The binder, an antibody Fv, covered a patch of strands and neighbouring loops on a cupin domain-containing protein, a surface that mixed aromatic side chains, acidic groups and exposed backbone. All structures and outcomes here came from computer predictions evaluated at the interface, not from measurement.

Target: MHIVEDSDTFTADSLADYRERLRTPGLSLGTYSIPAGAVDPQQPHTEDEVYICLRGRATLRGADADLPILPGTVAFVAAGEEHRFVDVEEDLVVVVAFGPAEYTNAGLAEGARS

Starting design: VH: QVQLVQSGAEVKKPGSSVKVSCKASGGTFGKYAISWVRQAPGQGLEWMGWIIPIYDVANYAQKFQGRVIITADESSNTAYMELNSLKSEDTAVYYCAKRRLPSPGGPDEDPYDALSIWGQGTMVTVSS VL: DIVLTQTPLSLPVSLGDQASISCRSSQSLTYSSGNTYLHWYLQKPGQSPKLLIYKGSNRASGVPDRFSGSGSGTDFTLKISRVEAEDLGVYFCSQDTPFYPITFGAGTKLELK

The two are predicted to dock like this:
Amino acid sequence: MHIVEDSDTFTADSLADYRERLRTPGLSLGTYSIPAGAVDPQQPHTEDEVYICLRGRATLRGADADLPILPGTVAFVAAGEEHRFVDVEEDLVVVVAFGPAEYTNAGLAEGARS
Amino acid sequence: QVQLVQSGAEVKKPGSSVKVSCKASGGTFGKYAISWVRQAPGQGLEWMGWIIPIYDVANYAQKFQGRVIITADESSNTAYMELNSLKSEDTAVYYCAKRRLPSPGGPDEDPYDALSIWGQGTMVTVSS
Amino acid sequence: DIVLTQTPLSLPVSLGDQASISCRSSQSLTYSSGNTYLHWYLQKPGQSPKLLIYKGSNRASGVPDRFSGSGSGTDFTLKISRVEAEDLGVYFCSQDTPFYPITFGAGTKLELK
């Protein structure tokens, strides 16, 4: 067992910045930093993900819902679910965990059903 | 800005293998996926698979599963595509192309959500 | 796999003509948020494909404004308002939805009459 170092570090300059901190076959984890007022250009992921907000204030916008994001908020996003942070009011630091590790299912899944 | 430079043309016999290289020039690999796409003479484009070099994660199109191996050497900023058990139908130009990842960030960030930068192509001819 | 059907396969034109190329997908490429996973590439003779239009309607850097992309769902169109000699070549549509292998249309050859 070990400590995942720097998991709470703000790494963005002017644009959103994701830094992976841990990778195993069963999960990956990183820190997502978004400056106040910046655009979140992320695309849907092929793995289930959990966001844990450490600092900042924003809205997590999905297709059918907006979720308030504050320090201590834990949000779940299913594989393939469209989402992005909007209205980033304060510099945002979020830990992101994927299960399985990010990109494990990319190009292999049967994807969104039409 | 990163450019992709591929290895030179190859002539191969049926049943042999080919390994094509794709070197990122003008920087290191960022958080990019490198796809391999081929084009038979007078034909369209066919996606073979991709790799994310910094995470060493590769996925393959079903048609090529078991025949293609996509690897990367991060220290040399080079991705490789190896195609085994060559047939005459494998005669094609092989391209590498890059796309940004869904999770943004890192140096040399490419803003496009598409295959934005392509290598020059590598002609592989399979004949007896 | 997602099938992309381009029409026409050959498009003879005179310089200065309007040109229109269709791409139809076997399933929707537009998500409820408005994200569109359909792109257009131009391949000139002897060259690699080059990105022309991304996400349905956005021009890549350096692409002239005579090129426009439109459409949603399963039906997409690339238009050239005034064909120039440098526009001749093969046009491909492509999709890269997150869960599916990348696929391409068969191509449309834009050529002089």

Binder residues are labelled VH or VL, with sequential numbering along each chain, and unlabelled residues belong to the target. At the start, VH I52, Y55, L101 and P102 gathered around target Y103, while VL lay against target T46, G80, E82 and E110. Each mutant was built on and compared with the reference, the best design up to that point.

## Mutant 1: VH I52R and VL S33A

VH I52, in CDR-H2, had rested against Y103, and VL S33, in CDR-L1, had hydrogen-bonded to E82 through both backbone and side chain. With arginine and alanine in their places, predicted affinity fell sharply. No reliable pose emerged. A charge crowded against Y103 or the missing serine hydroxyl could have been responsible.

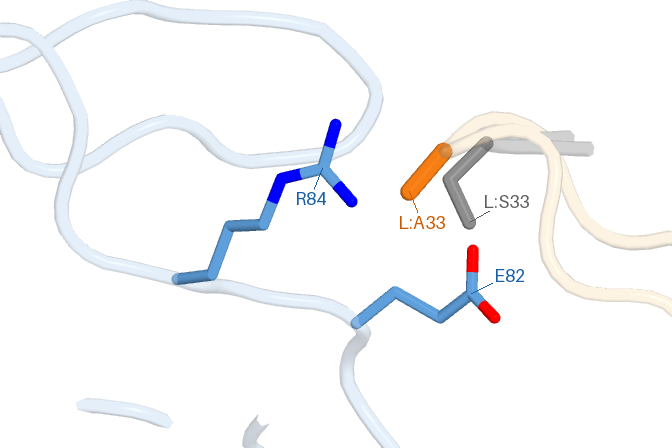
VL S33A near target E82 and R84, with the old side chain in gray, the new one in orange and target residues in blue. Dashes in these pictures mark polar contacts in a single prediction; the text goes by what most predictions agree on, which may be fewer bonds.

## Mutant 2: VH Y112D and VL P98W

VH Y112, in CDR-H3, had no lasting target contact, while VL P98, in CDR-L3, grazed P44, T46, A106 and G107. Swapping in aspartate and tryptophan left predicted affinity about level, and the starting design remained the reference.

The aspartate also stayed clear of the target. The tryptophan lay against Y103 and A106 and formed a backbone hydrogen bond with G107. Contacts were added elsewhere too, but VH S103 lost its bond to Y103, so gains and costs may have cancelled.

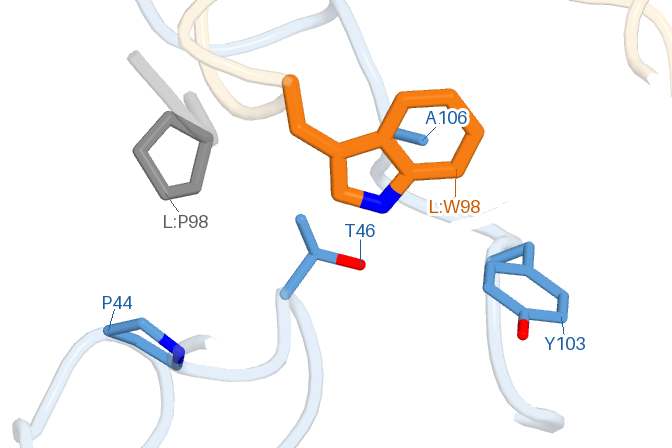
VL P98W with target P44, T46, Y103 and A106.

## Mutant 3: VL S32R and VL F99E

Arginine replaced VL S32, which had brushed A63 and E82, and glutamate replaced VL F99, which had covered T46 and G80. The calculation disfavored the pair and could not place the binder with confidence. One possible cost was putting a carboxylate, which needs water or polar partners, where a nonpolar ring had sat.

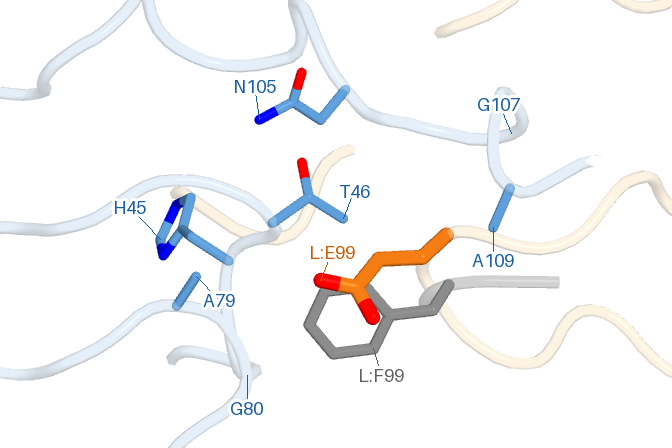
VL F99E amid target H45, T46, G80 and G107.

## Mutant 4: VH P104M, VH G106K and VL F99L

In CDR-H3, VH P104 had leaned on Y32 and VH G106 had no steady partner, while VL F99 sat on T46 and G80. Swapping them for methionine, lysine and leucine brought a predicted gain, and this mutant became the reference.

VH M104 reached into a largely aromatic pocket formed by Y18, Y32, Q42, H45, V96 and F98, and its backbone bonded to Y32. VH K106 made a salt bridge with D17, touched L15 and bonded backbone to backbone with A16. VL L99 kept T46 and G80, adding P44 and a backbone bond to R113. Nonpolar burial and charge pairing probably outweighed the loss of the bond from VH S103 to Y103, though no single swap could be credited.

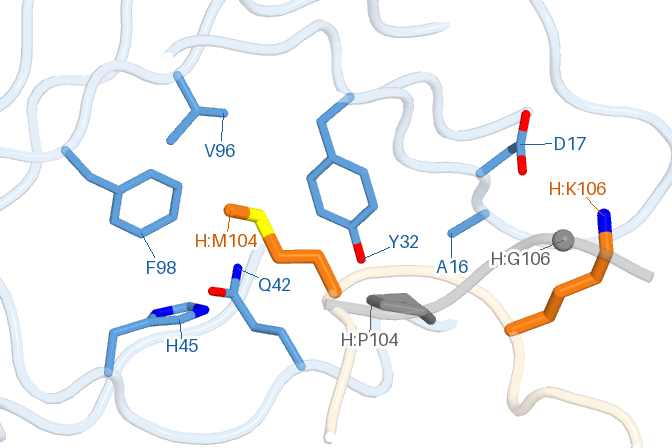
VH P104M and VH G106K with target A16, D17, Y32, H45 and F98.

## Mutant 5: VH I52L

VH I52, the CDR-H2 neighbour of Y103, was swapped for its isomer leucine. The result was a large predicted loss, with no dependable pose to inspect. Leucine is similarly hydrophobic but branches one carbon farther out, which suggested that the fit beside Y103 depended on isoleucine's shape. That would also be consistent with the earlier arginine result.

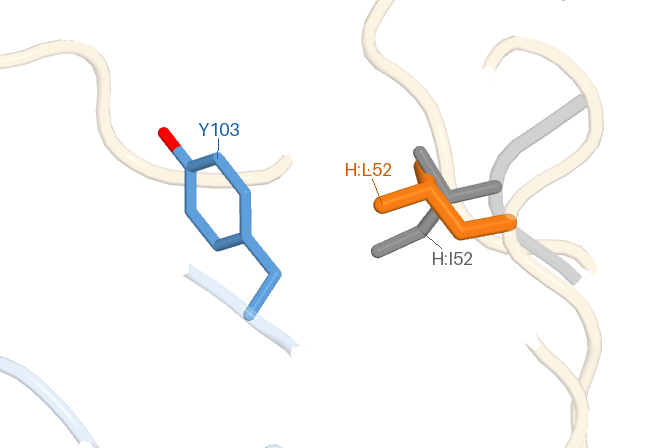
VH I52L beside target Y103.

## Mutant 6: VH Y32S

Serine replaced VH Y32, a CDR-H1 residue with no persistent hold on the target. This mutant was inferior by the score. The serine made no steady contact either, so contacts did not explain the loss. The ring may have supported the antibody's own loops.

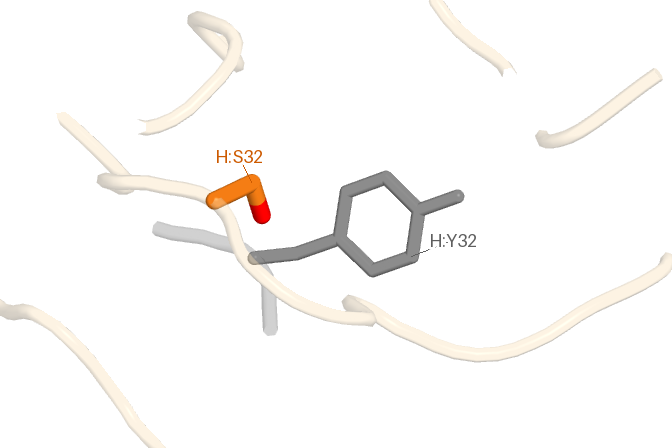
VH Y32S, with no target residue near enough to be drawn.

## Mutant 7: VH G105P

VH G105, which hovered at the edge of contact with A16, D17, Y18, Y32 and P41, became proline. Predicted affinity dropped steeply.

The proline met P41 and VH P102 gained contact with Y103, but VH K106 lost L15 and its bond to A16, and VL L99 lost P44. Proline restricts the backbone and has no amide hydrogen, so it probably forced an awkward shape on this part of CDR-H3.

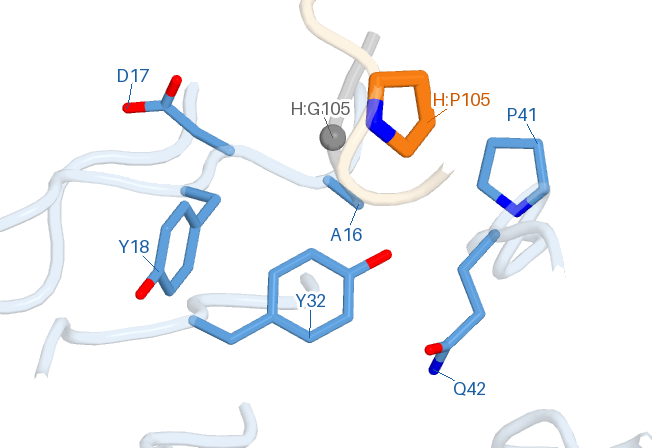
VH G105P among target A16, D17, Y18, Y32, P41 and Q42.

## Mutant 8: VH L101R and VL S33V

VH L101 had pressed against Y103, and VL S33 lay against R84 in this reference. Arginine and valine at these positions were strongly disfavored by the calculation, which yielded no trustworthy pose. As in the first mutant, a charge replaced a nonpolar neighbour of Y103 while VL S33 lost its hydroxyl, so the two possible causes could not be separated.

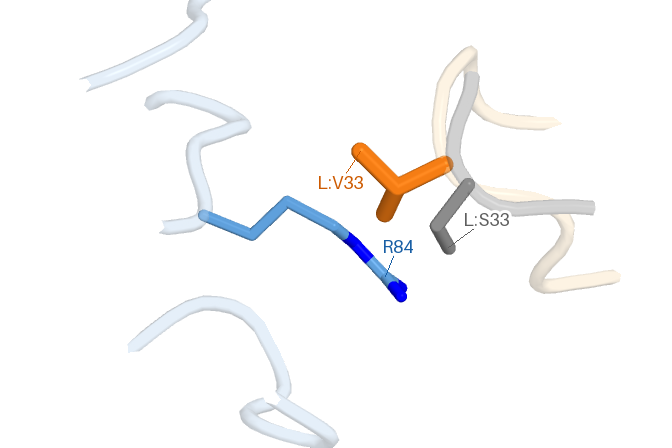
VL S33V next to target R84.

## Mutant 9: VL Y31L and VL P98L

Leucine replaced both VL Y31, which had rested on P44 and E82, and VL P98, whose backbone bonded to G107. By the score, the mutant was roughly equal to the reference, and it was not carried forward.

Those contacts survived, and VL L98 added Y103 and A106, while VH K106 lost L15. As with tryptophan, a larger residue at VL 98 touched more of the target without an evident predicted benefit.

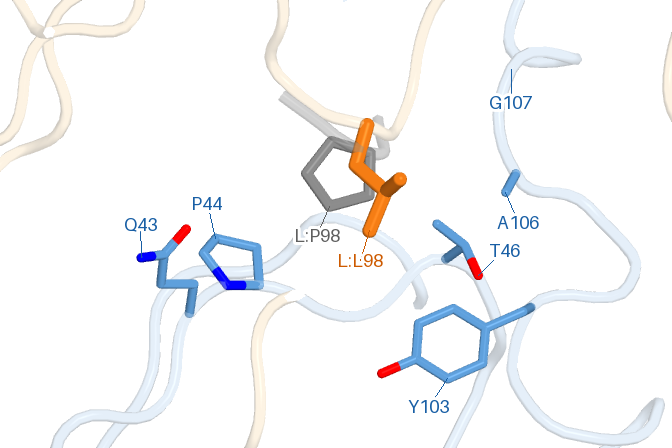
VL P98L with target Q43, P44, T46, Y103, A106 and G107.

## Mutant 10: VL Y31H and VL L99W

VL Y31, on P44 and E82, became histidine. VL L99, which touched P44, T46 and G80 and bonded through its backbone to R113, became tryptophan. A large predicted loss followed.

Both new rings kept the old packing partners, but the R113 bond disappeared. So did the bond from VH D113 to Q43 and the hold of VH K106 on L15 and A16. The bulky indole may have nudged the whole interface, although the histidine could have contributed.

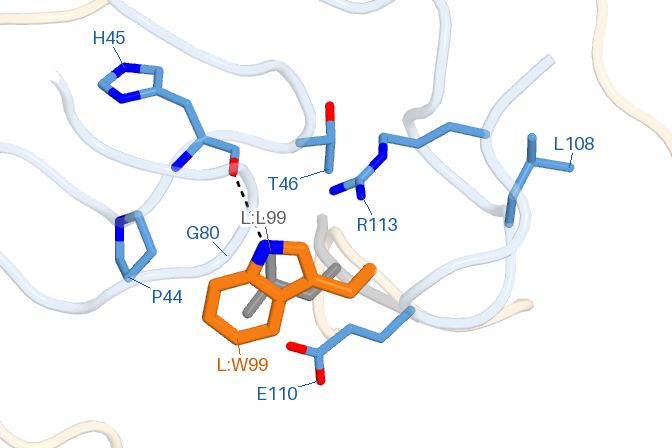
VL L99W with target P44, H45, T46, G80 and R113.

## Mutant 11: VL Y31L, VL S33R and VL P101V

Before these swaps, VL Y31 had contacted P44 and E82, VL S33 had met R84, and VL P101 had lain along G107, L108 and A109. Predicted affinity fell, leaving mutant 4 as the reference.

The leucine kept both partners, but the arginine only skimmed E82 and R84, and the valine lost G107. VH K106 again let go of L15 and A16, while VL L99 traded P44 for Y103 and A106. Repulsion from R84 or a CDR-L3 loosened by losing proline were plausible causes.

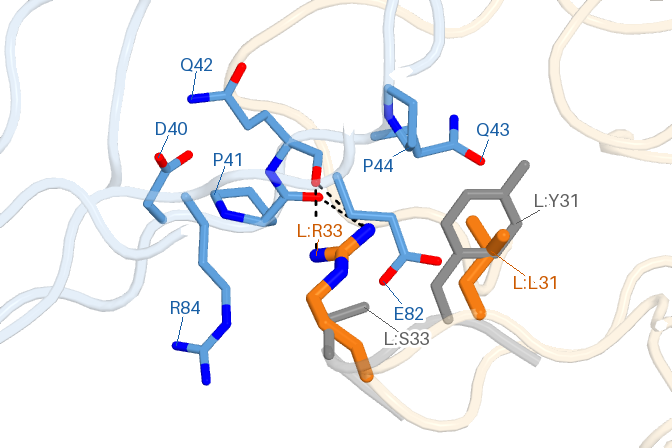
VL S33R and VL Y31L near target Q43, P44, E82 and R84.

## Mutant 12: VH V57I and VH E109D

Two conservative swaps lengthened VH V57, which only just reached Y103 and T104, and shortened VH E109, which had no stable target contact. Predicted affinity rose, and both were carried into the new reference.

VH I57 now sat against Y103 and T104, whereas VH D109 still had no partner, and VH K106 lost its backbone bond to A16. Isoleucine's extra carbon probably filled a small gap, but an indirect effect of the aspartate could not be excluded.

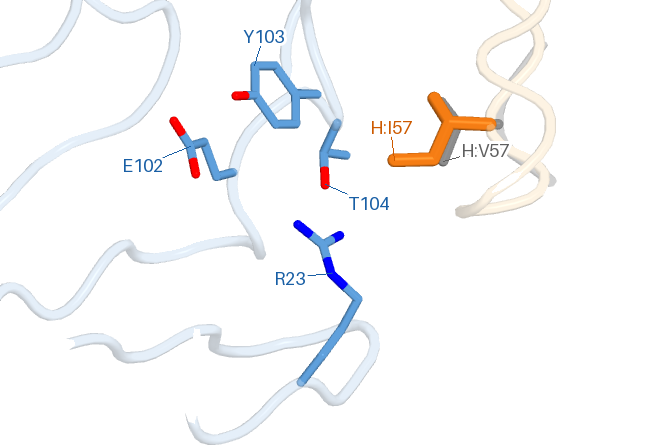
VH V57I with target R23, E102, Y103 and T104.

## Mutant 13: VH G105W

VH G105, in only glancing contact with A16, Y32 and P41, was swapped for tryptophan. The calculation favored this mutant, making it the reference.

The pose shifted, and the indole occupied the pocket of Y18, Y32, Q42, H45, Y51, V96 and F98, with a hydrogen bond from VH W105 to E102. VH M104 left Y18 and bonded to the backbone of Q43, VH P107 met Q43, and VH K106 regained its salt bridge with D17. VH W47 and VH W50 lost G107. A broad ring with a hydrogen-bond donor apparently suited this aromatic pocket, so proline's earlier cost was unlikely to have been a matter of size.

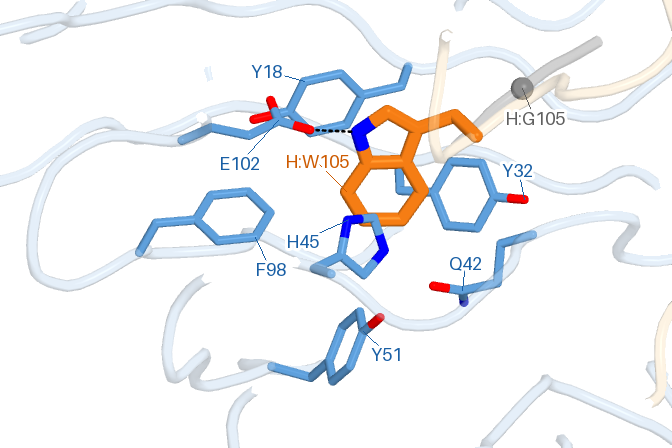
VH G105W among target Y18, Y32, Q42, H45, Y51, F98 and E102.

## Mutant 14: VH W105G, VL Y31L and VL Y100N

VH W105, seated in the pocket, returned to glycine. VL Y31, now on Q43 and P44, became leucine, and VL Y100, on A109, became asparagine. Together they gave a predicted loss and were not kept.

The pose moved again. VH M104 returned to Y18 and Y32, the glycine backbone bonded to Y32, VL L31 touched P44 and E82, and VL N100 made a backbone bond with L108. The D17 salt bridge and the Q43 contacts of VH M104 and VH P107 vanished. This near reversal of the previous step pointed to the missing tryptophan, though the VL swaps may have mattered too.

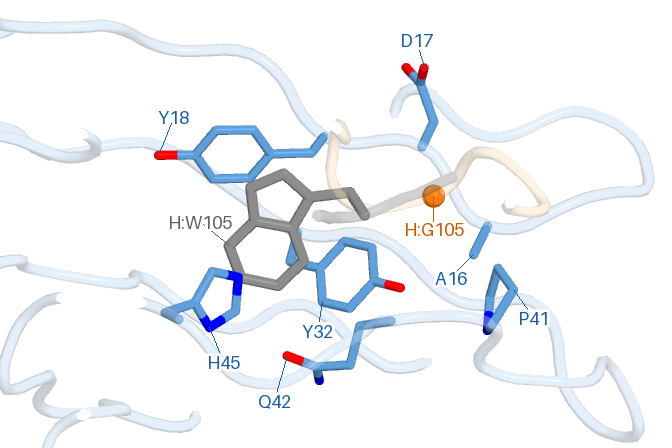
VH W105G with target A16, D17, Y18, Y32, Q42 and H45.

## What the predictions favored

The best design was mutant 13, far superior to the start by the score. It carried VH V57I, P104M, G105W, G106K and E109D, together with VL F99L.

Final design: VH: QVQLVQSGAEVKKPGSSVKVSCKASGGTFGKYAISWVRQAPGQGLEWMGWIIPIYDIANYAQKFQGRVIITADESSNTAYMELNSLKSEDTAVYYCAKRRLPSMWKPDDDPYDALSIWGQGTMVTVSS VL: DIVLTQTPLSLPVSLGDQASISCRSSQSLTYSSGNTYLHWYLQKPGQSPKLLIYKGSNRASGVPDRFSGSGSGTDFTLKISRVEAEDLGVYFCSQDTPLYPITFGAGTKLELK

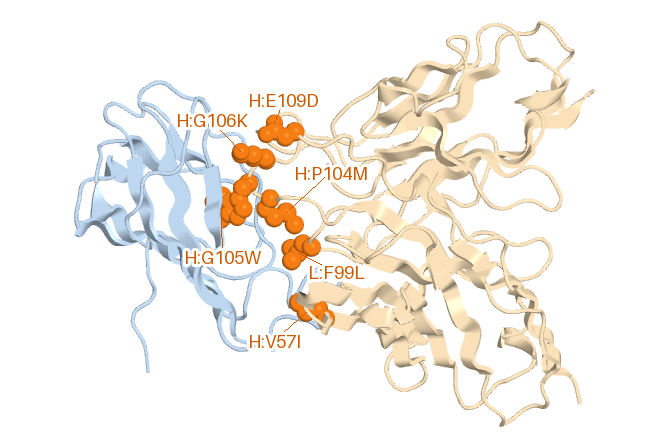
The whole final complex, with the target in pale blue, the binder in pale orange and side chains that differ from the start as orange spheres.

The predictions favored filling the target's aromatic pocket from CDR-H3, with tryptophan at VH 105, the one gain traced to a single swap. Flanking it in the best design were a flexible nonpolar residue at VH 104 and a positive charge at VH 106, facing D17. They also favored a close hydrophobic collar around Y103, built from isoleucines at VH 52 and 57, tyrosine at VH 55 and leucine at VH 101. On the VL side, a medium-sized nonpolar residue at VL 99 covered T46 and G80, the CDR-L3 backbone bonded along G107 to A109, and polar VL S32, N35 and Y37 supplied hydrogen bonds to target E82 or Q43.

The calculation disfavored leucine at VH 52, proline at VH 105 and serine at VH 32. Combined swaps argued, less directly, against arginine beside Y103, glutamate or tryptophan at VL 99, and replacing VL S33. Mutants with more bulk at VL 98 made extra contacts but brought no predicted gain.